Q: The target is a C40 family peptidase from Methanobrevibacter sp., and the design is a 63-residue minibinder.

Target sequence: MMQLRDKFISLLVKAVNNHAIYLWSAQGEKVIDLSEEEIKMKYETSEANAKRVINHINMLKHYNWLTSKTKAYDCSGLVCHCLSSCKRESENFDLCADDLIKRYKKVDYPTAGCLVHRKGHIGVYIGYDNIIEAKGRDYGVVVSPFYRTEWEDFCDPFAA

Starting design: MPPRRRQDRRDARRRDDDDDYPPMSPAEFFRQLSAILDLARYFDLSAEEVLSRIEKLIKMFAR

Co-folded model of the target and the binder:
Amino acid sequence: MMQLRDKFISLLVKAVNNHAIYLWSAQGEKVIDLSEEEIKMKYETSEANAKRVINHINMLKHYNWLTSKTKAYDCSGLVCHCLSSCKRESENFDLCADDLIKRYKKVDYPTAGCLVHRKGHIGVYIGYDNIIEAKGRDYGVVVSPFYRTEWEDFCDPFAA
Amino acid sequence: MPPRRRQDRRDARRRDDDDDYPPMSPAEFFRQLSAILDLARYFDLSAEEVLSRIEKLIKMFAR
């Protein structure tokens, strides 16, 4: 469990470093493999939100930040993908935020590797009063400060 | 429960699909910057990695 926790956090930091984007229903798709048509027709539910995603991708292309390591996620997709990739969960593991929080041991305050949750949204506490989250289409996957009052529940995927 | 397929995930996703975060305000910019600096300090990141994250933050704010 300790090795898996460290790997889980490492994968999240890599997602930040590789400029991962927010895309509804995504769970680790390579951004270079996504067409505008797929974003509009297979992922997003509105044209306005699809345009926000496409604008983010175009910015990454413009500044040469888009690579084969740049991936797309929504909030729970990031968590599920990284839990699968670190081997804490199976390859096809897929739960929404509200189901993820129910799956693991509840804790009163997060430590590194704990999930932080509010209805409809989830992120990962990485220590030092910071989280990593797929925050939204105008942000992507980012590190954010942890403010206790913004979160409702916590759980530990790596508790014994 | 069997794993959901990608299409099922889109159809069964959270009711608040709009991520509801507004465009980045100056206050949110400084919150994000502070988090990047903490990440750099506590996760032993290279100067290149830190600069890349800060540069992206500036570009996201300036859009």

How does the binder sit?

A: All structures and binding effects here are computational predictions, with no experimental measurements behind them. The binder has a long, charged N-terminal loop followed by two helices. In the loop, Arg9 forms a salt bridge with target Asp94, and Tyr21 lies against target Lys135 and Tyr139. The first helix runs along target Val143 and Ser144, with binder Tyr42 and Phe43 against target Tyr128. The second sets binder Lys56 among target His19, His56, Met59, Leu60 and Trp65. Each candidate is compared with the baseline, the best design so far.

Q: Binder Arg4, in the loop, has no stable target contact. Real talk, is R4E bad news for binding?

A: No, the predicted news is neutral, and the baseline stays. Glu4 finds no partner either, which probably explains why reversing the charge matters so little.

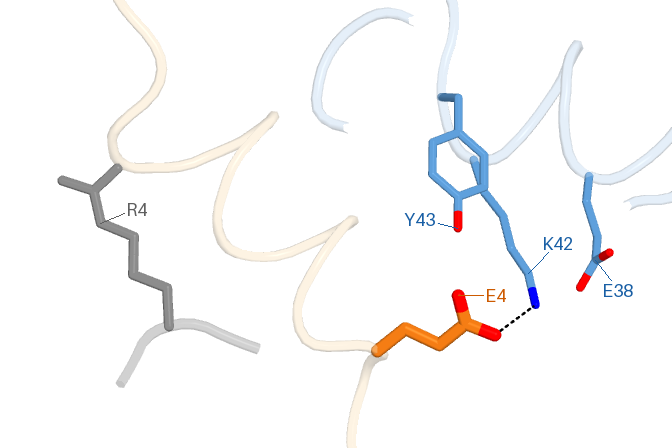
R4E with the old binder overlaid on the new pose, the old side chain gray, the new one orange and target Glu38, Lys42 and Tyr43 blue. Here and below, any dashes link polar atoms that lie close in one sampled model; only those that persist from model to model count as bonds in the text.

Q: Pro3, in the same loop, only grazes target Asn92. Does P3A retain, exceed or fall short of the baseline's binding?

A: It is predicted to retain it and is not adopted. Ala3 makes no lasting contact, so proline's rigidity seems unnecessary here.

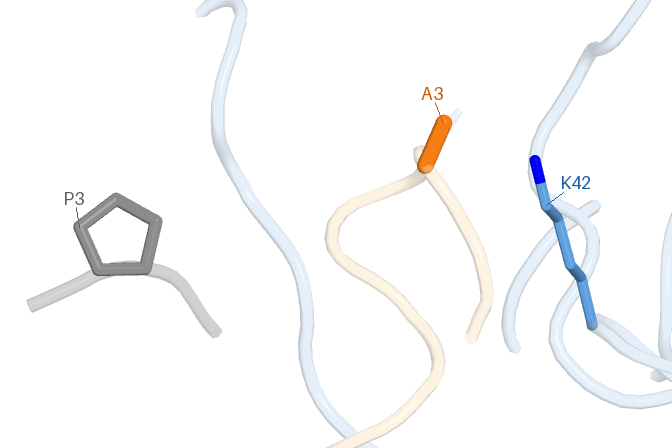
P3A beside target Lys42, with the old binder overlaid on the new pose.

Q: Binder Asp19, in the loop's acidic stretch, brushes target Arg52 and Arg137. Is the D19Y candidate a better binder?

A: Yes, it is predicted to be better and becomes the baseline. Tyr19 lies against target Arg118 and His121, and the pose shifts, costing binder Arg9 its bridge to target Asp94. The ring may help, but so may the new pose or the removal of a charge from a run of aspartates.

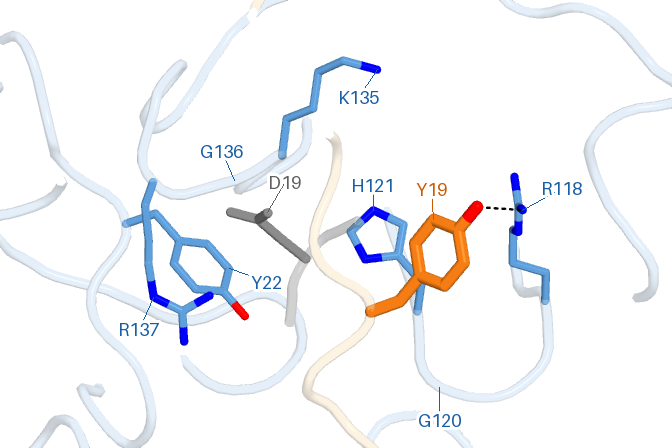
D19Y with target Arg118, His121 and Arg137.

Q: Lys56, in the binder's second helix, hydrogen-bonds to target His19 and rests against it and Trp65. Does K56R lose affinity?

A: Yes, predicted affinity drops, so lysine stays. Arg56 keeps those contacts and adds a hydrogen bond to the backbone of target Val16, but the pose shifts and binder Glu28 leaves target Lys135. The local contacts don't explain the loss; perhaps the broad guanidinium group fits only by displacing the binder.

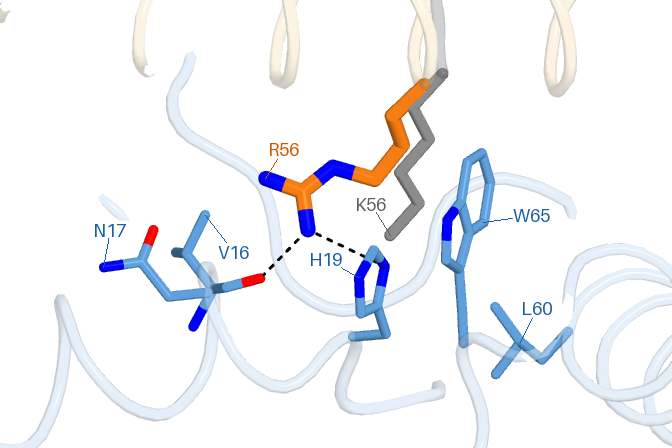
K56R with target Val16, His19 and Trp65.

Q: Arg6, in the binder's loop, skims target Asp94. Does R6S bind more tightly or more loosely?

A: Neither; it is expected to bind about as well, and the baseline stands. Ser6 has no stable contact, and the arginine's glancing one probably contributes little.

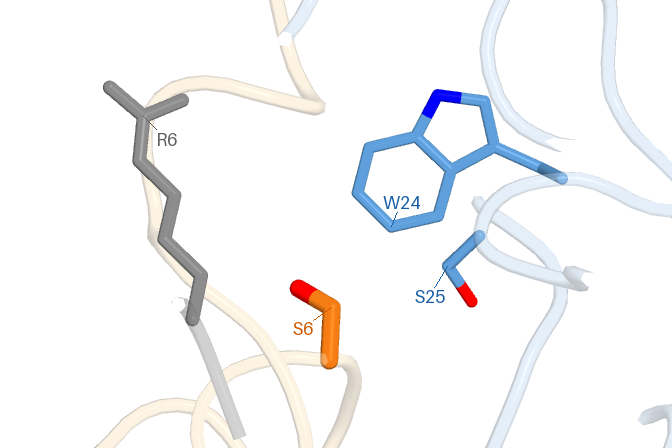
R6S near target Trp24 and Ser25, with the old binder overlaid on the new pose.

Q: In the binder's first helix, Arg31 lies against target Pro145 and Tyr147, pairs with Glu150 and sits near Lys135. Binder Asp38 hydrogen-bonds to target Asn130, and binder Phe43 rests on target Tyr128. Good or bad for binding: R31M, D38E and F43K together?

A: Bad, with a large predicted loss, so none is kept. Met31 preserves the packing but cannot form the salt bridge, Glu38 hardly reaches target Asn130, and Lys43 has no stable contact. Swapping an aromatic ring for a charge at a nonpolar patch is a plausible cause, but the replacements cannot be judged separately.

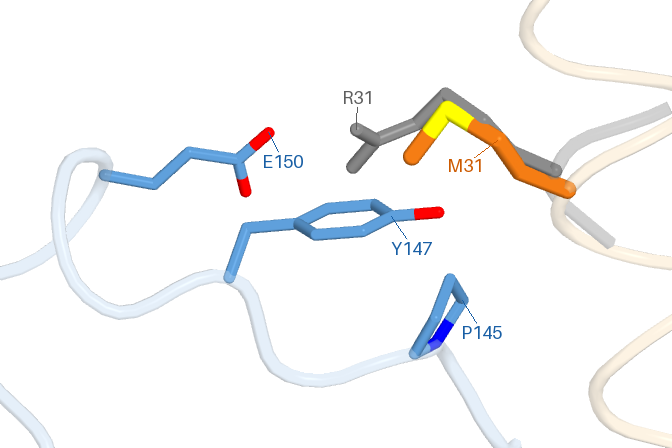
R31M with target Pro145, Tyr147 and Glu150.

Q: Ala35, in that helix, nestles against target Val143 and Ser144. Is A35S bad news?

A: No, good news: predicted binding rises, and this becomes the baseline. Ser35 keeps both contacts and adds a hydrogen bond to target Asn130. Serine is probably small enough to fit the same space while offering a hydroxyl to a polar neighbor.

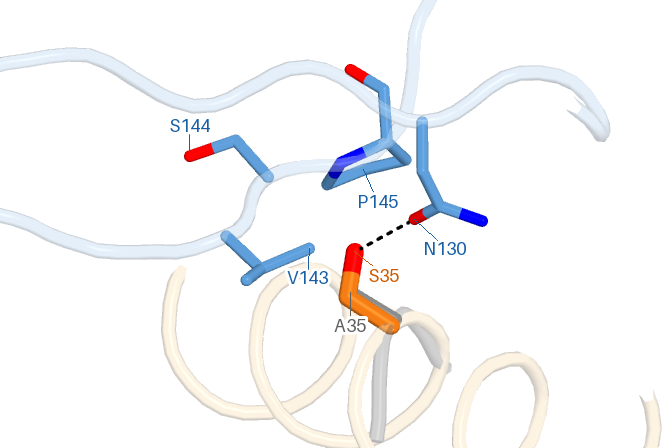
A35S with target Asn130, Val143 and Ser144.

Q: Tyr42, further along the helix, leans on target Tyr128. Does Y42D retain, exceed or fall short of the baseline's binding?

A: It falls far short in the prediction and is discarded. Asp42 still touches target Tyr128, but binder Asp38 loses its hydrogen bond to target Asn130. A short, charged side chain likely suits this aromatic surface poorly, and it may repel Asp38 one helical turn away.

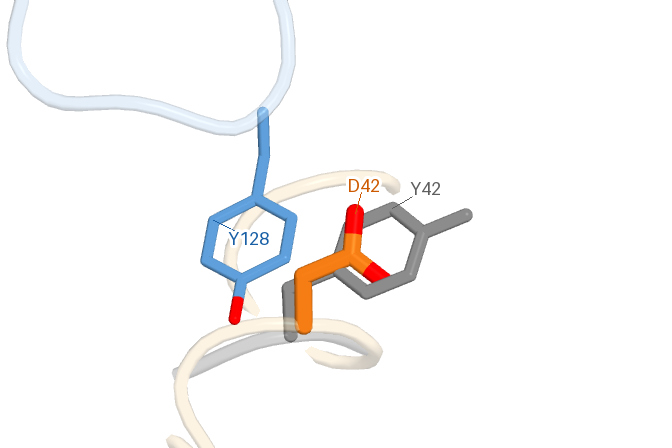
Y42D with target Tyr128.

Q: Binder Lys56 still contacts target His19 and Trp65. Is the K56H candidate a better binder?

A: No, the two are predicted to be on par, and lysine remains. The histidine hydrogen-bonds to target His19 and His56 and touches target Met59, Leu60 and Trp65. Its compact ring seems to fit, though losses elsewhere, including binder Arg53's bond to target Asn17, may offset the gains.

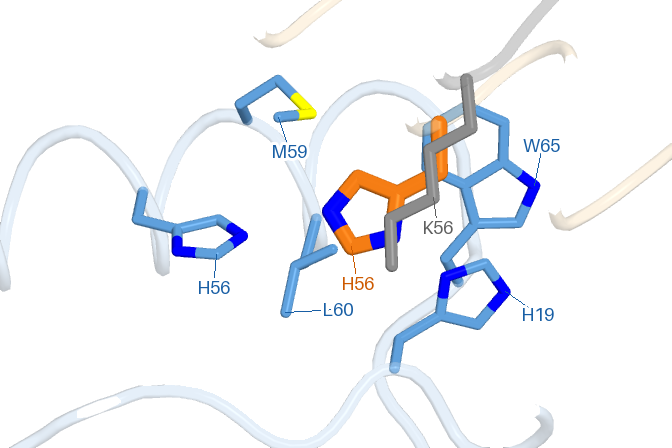
K56H with target His19, His56, Met59, Leu60 and Trp65.

Q: In the second helix, binder Arg53 hydrogen-bonds to target Asn17, and binder Met60 lies against target Met59 and Tyr139. The binder's terminal Arg63 touches target Met59 and hydrogen-bonds to target His56 and the Asp138 backbone. Does combining R53Q, M60V and R63Q lose affinity?

A: No, it gains predicted affinity, and all three enter the baseline. Gln53 rests on target Val16 and hydrogen-bonds to its backbone, while Val60 and Gln63 make only glancing contact. The pose shifts, and in the loop binder Arg15 pairs with target Asp99 and binder Asp16 meets target Trp24. Less bulk and charge may let the binder settle differently, but no single replacement can take the credit.

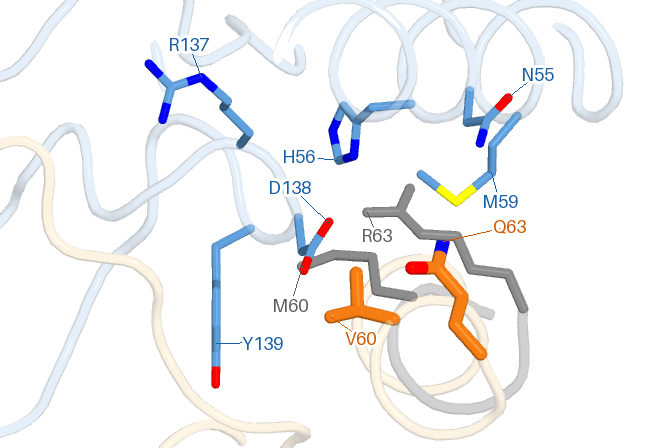
R63Q and M60V with target His56, Met59, Asp138 and Tyr139.

Q: In this baseline, binder Tyr19 has no lasting target contact. Does Y19G bind more tightly or more loosely?

A: Neither; modelled binding is about equal, so tyrosine stays. Gly19 makes a backbone-to-backbone hydrogen bond with target Arg137. The ring appears dispensable in this pose, which suggests that the earlier gain may owe more to removing aspartate.

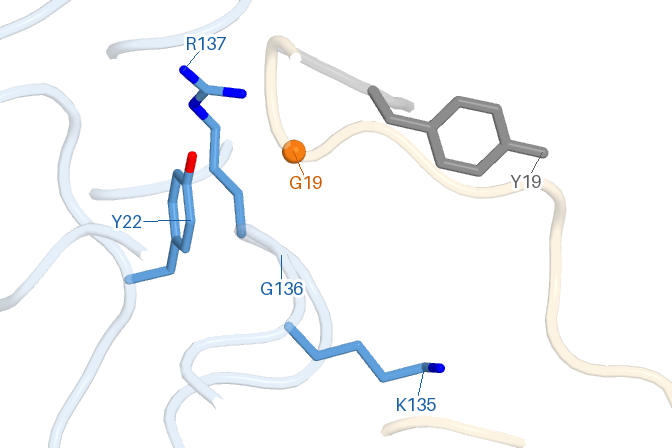
Y19G with target Tyr22, Lys135, Gly136 and Arg137.

Q: Binder Arg4 still lacks a partner. Good or bad for binding on this baseline: R4E?

A: Neither, by prediction, and it is not kept. Glu4 is also unattached, so its charge probably has little to act on.

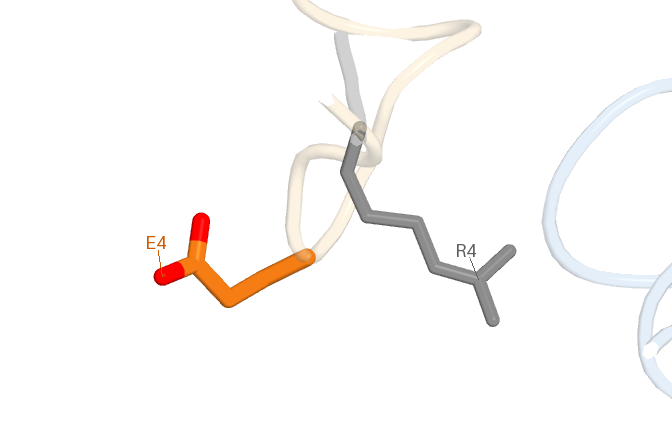
R4E with the old binder overlaid on the new pose and no target residue close enough to draw.

Q: Asp8, also in the loop, makes no stable target contact. Is D8A bad news?

A: No, it is predicted to be neutral, leaving the baseline unchanged. Ala8 stays clear of the target too, so the carboxylate seems to add nothing to the interface.

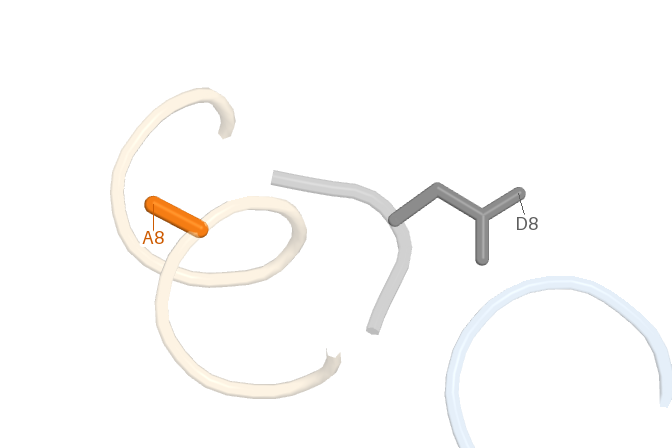
D8A with the old binder overlaid on the new pose and no target residue within drawing range.

Q: Binder Arg4 is free, and Gln32, in the first helix, hydrogen-bonds to target Ser144. Binder Lys56 now touches target His19, Met59 and Trp65 and bonds to the Tyr139 backbone. Does combining R4E, Q32E and K56H retain, exceed or fall short of the baseline's binding?

A: It retains the predicted binding and is not adopted. Glu4 stays free, Glu32 keeps its bond and adds a salt bridge to target Lys135, and the new histidine bonds to target His19 and His56. The pose shifts and binder Arg15 loses target Asp99, so gains and losses may cancel.

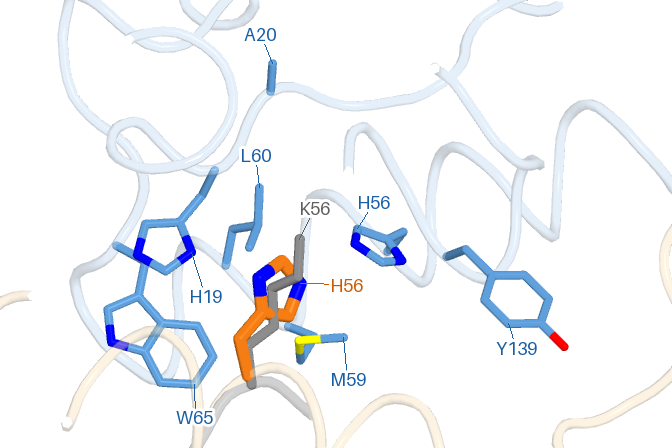
K56H with target His19, His56, Trp65 and Tyr139.

Q: Arg5, in the binder's loop, just grazes target Asp94. Is the R5E candidate a better binder?

A: No, they are computed to be on par, and arginine stays. Glu5 makes no stable contact, so it is probably too far from that aspartate for repulsion to matter.

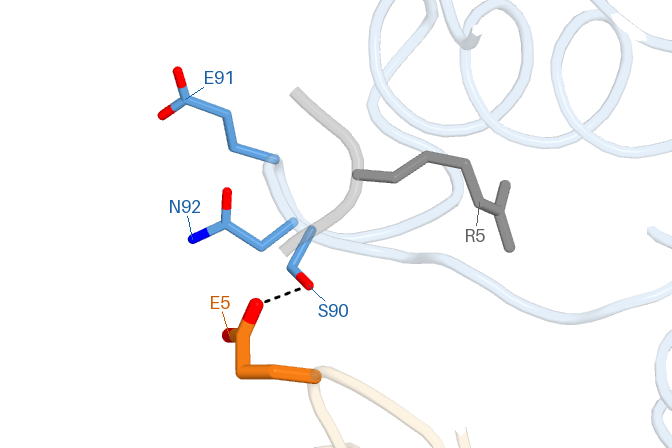
R5E near target Ser90, Glu91 and Asn92, with the old binder overlaid on the new pose.

Q: Does R4K, which keeps the charge of the unpartnered binder Arg4, lose affinity?

A: No, predicted affinity is preserved, as is the baseline. Lys4 touches target Asp94, but a contact from this presumably mobile tip seems to be worth little.

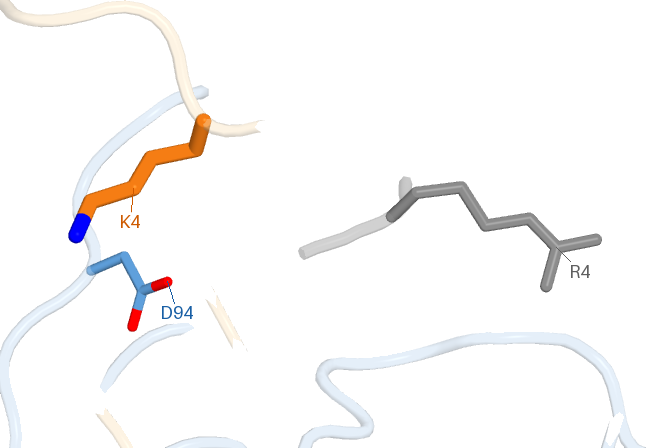
R4K with target Asp94, the old binder overlaid on the new pose.

Q: Binder Tyr42 still leans on target Tyr128. Does Y42Q bind more tightly or more loosely?

A: Neither; it is expected to bind about as well, and tyrosine remains. Gln42 keeps that contact and hydrogen-bonds to the backbone of target Ile126. A ring is apparently optional, which points to charge or short reach as aspartate's problem.

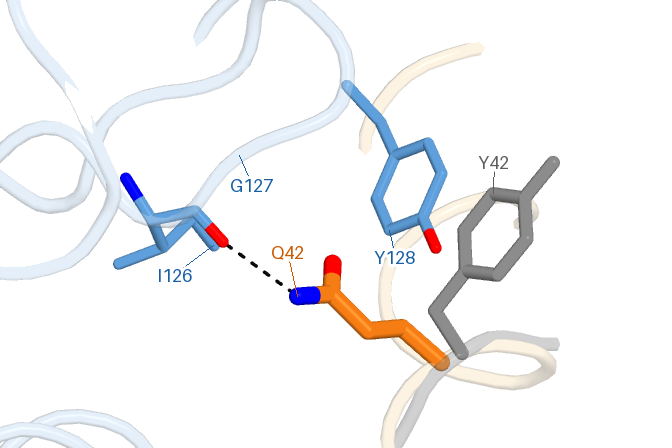
Y42Q with target Ile126, Gly127 and Tyr128.

Q: Asp38, in the first helix, hydrogen-bonds to target Asn130. Good or bad for binding: D38T?

A: Neither in the prediction, so aspartate stays. Thr38 gives up the bond but packs against target Tyr128 and Asn130, which may compensate.

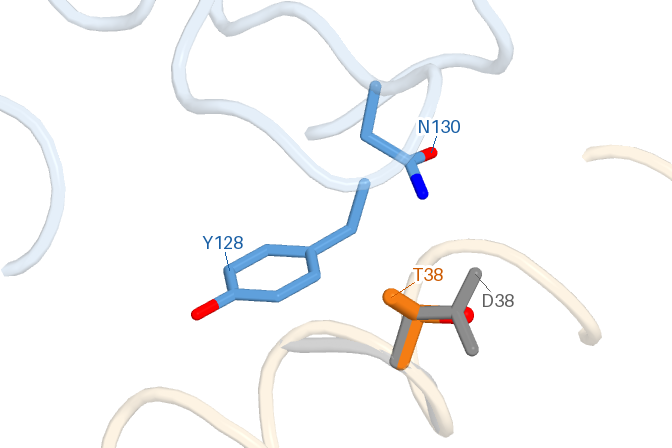
D38T with target Tyr128 and Asn130.

Q: Binder Arg4 is free, and Glu55, in the second helix, rests on target Trp65. Binder Lys56 contacts target His19, Met59, Trp65 and Tyr139. Are R4E, E55G and K56H together bad news?

A: No, the predicted effect is neutral, and the baseline holds. Glu4 has no partner, Gly55 scarcely reaches target Trp65, and the histidine fills the lysine's site, bonding to target His56. The glutamate's contact may be minor, though the combination could hide offsetting effects.

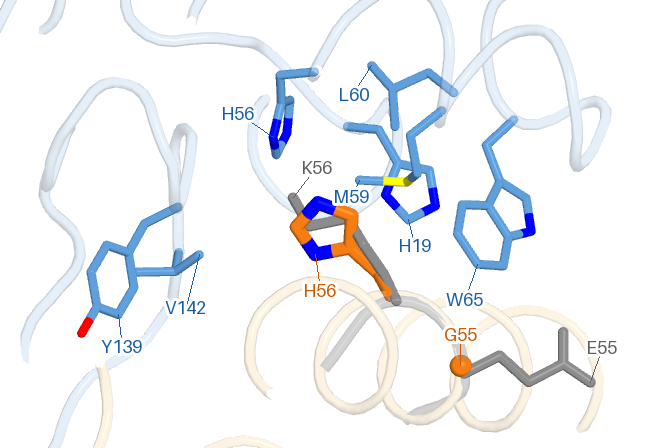
K56H and E55G with target His19, His56, Met59 and Trp65.

Q: Which design is best overall?

A: The one carrying D19Y, A35S, R53Q, M60V and R63Q. It is predicted to bind far better than the start, with a confidently modelled interface.

Final design: MPPRRRQDRRDARRRDDDYDYPPMSPAEFFRQLSSILDLARYFDLSAEEVLSQIEKLIKVFAQ

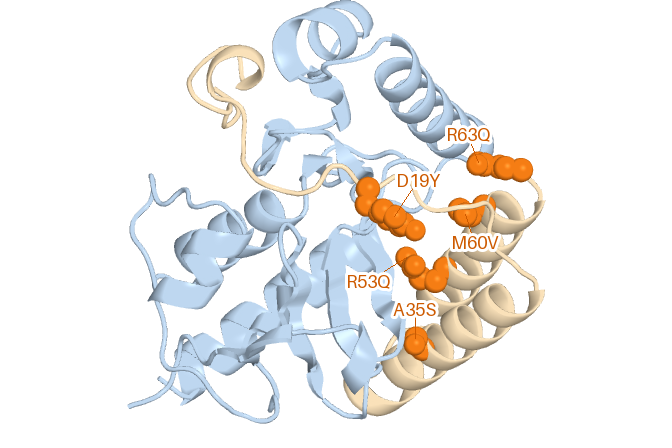
The whole final complex, with the target pale blue, the binder pale orange and side chains that differ from the start shown as orange spheres.

Q: What does this target want from a binder?

A: The predictions favor a first helix with a small hydrogen-bonding serine at 35 beside target Asn130, and nonpolar Leu39 and Phe43 over the patch formed by target Ile9, Val13, Ile126, Tyr128 and Val143. Binder position 42 accepts tyrosine or glutamine, and 38 accepts aspartate or threonine. In the second helix, lysine or histidine suits position 56, between target His19 and Trp65, while Gln53, Val60 and Gln63 are favored as a set.

In the binder's loop, Arg9, Arg14 and Arg15 pair with target Asp94, Asp74 and Asp99, and Tyr21 lies against target Lys135 and Tyr139, though these positions are untested. An uncharged residue appears preferable at 19, and the replacements at 3 to 6 and 8 make little difference. The predictions argue against aspartate at 42, arginine at 56, and the combination of R31M, D38E and F43K.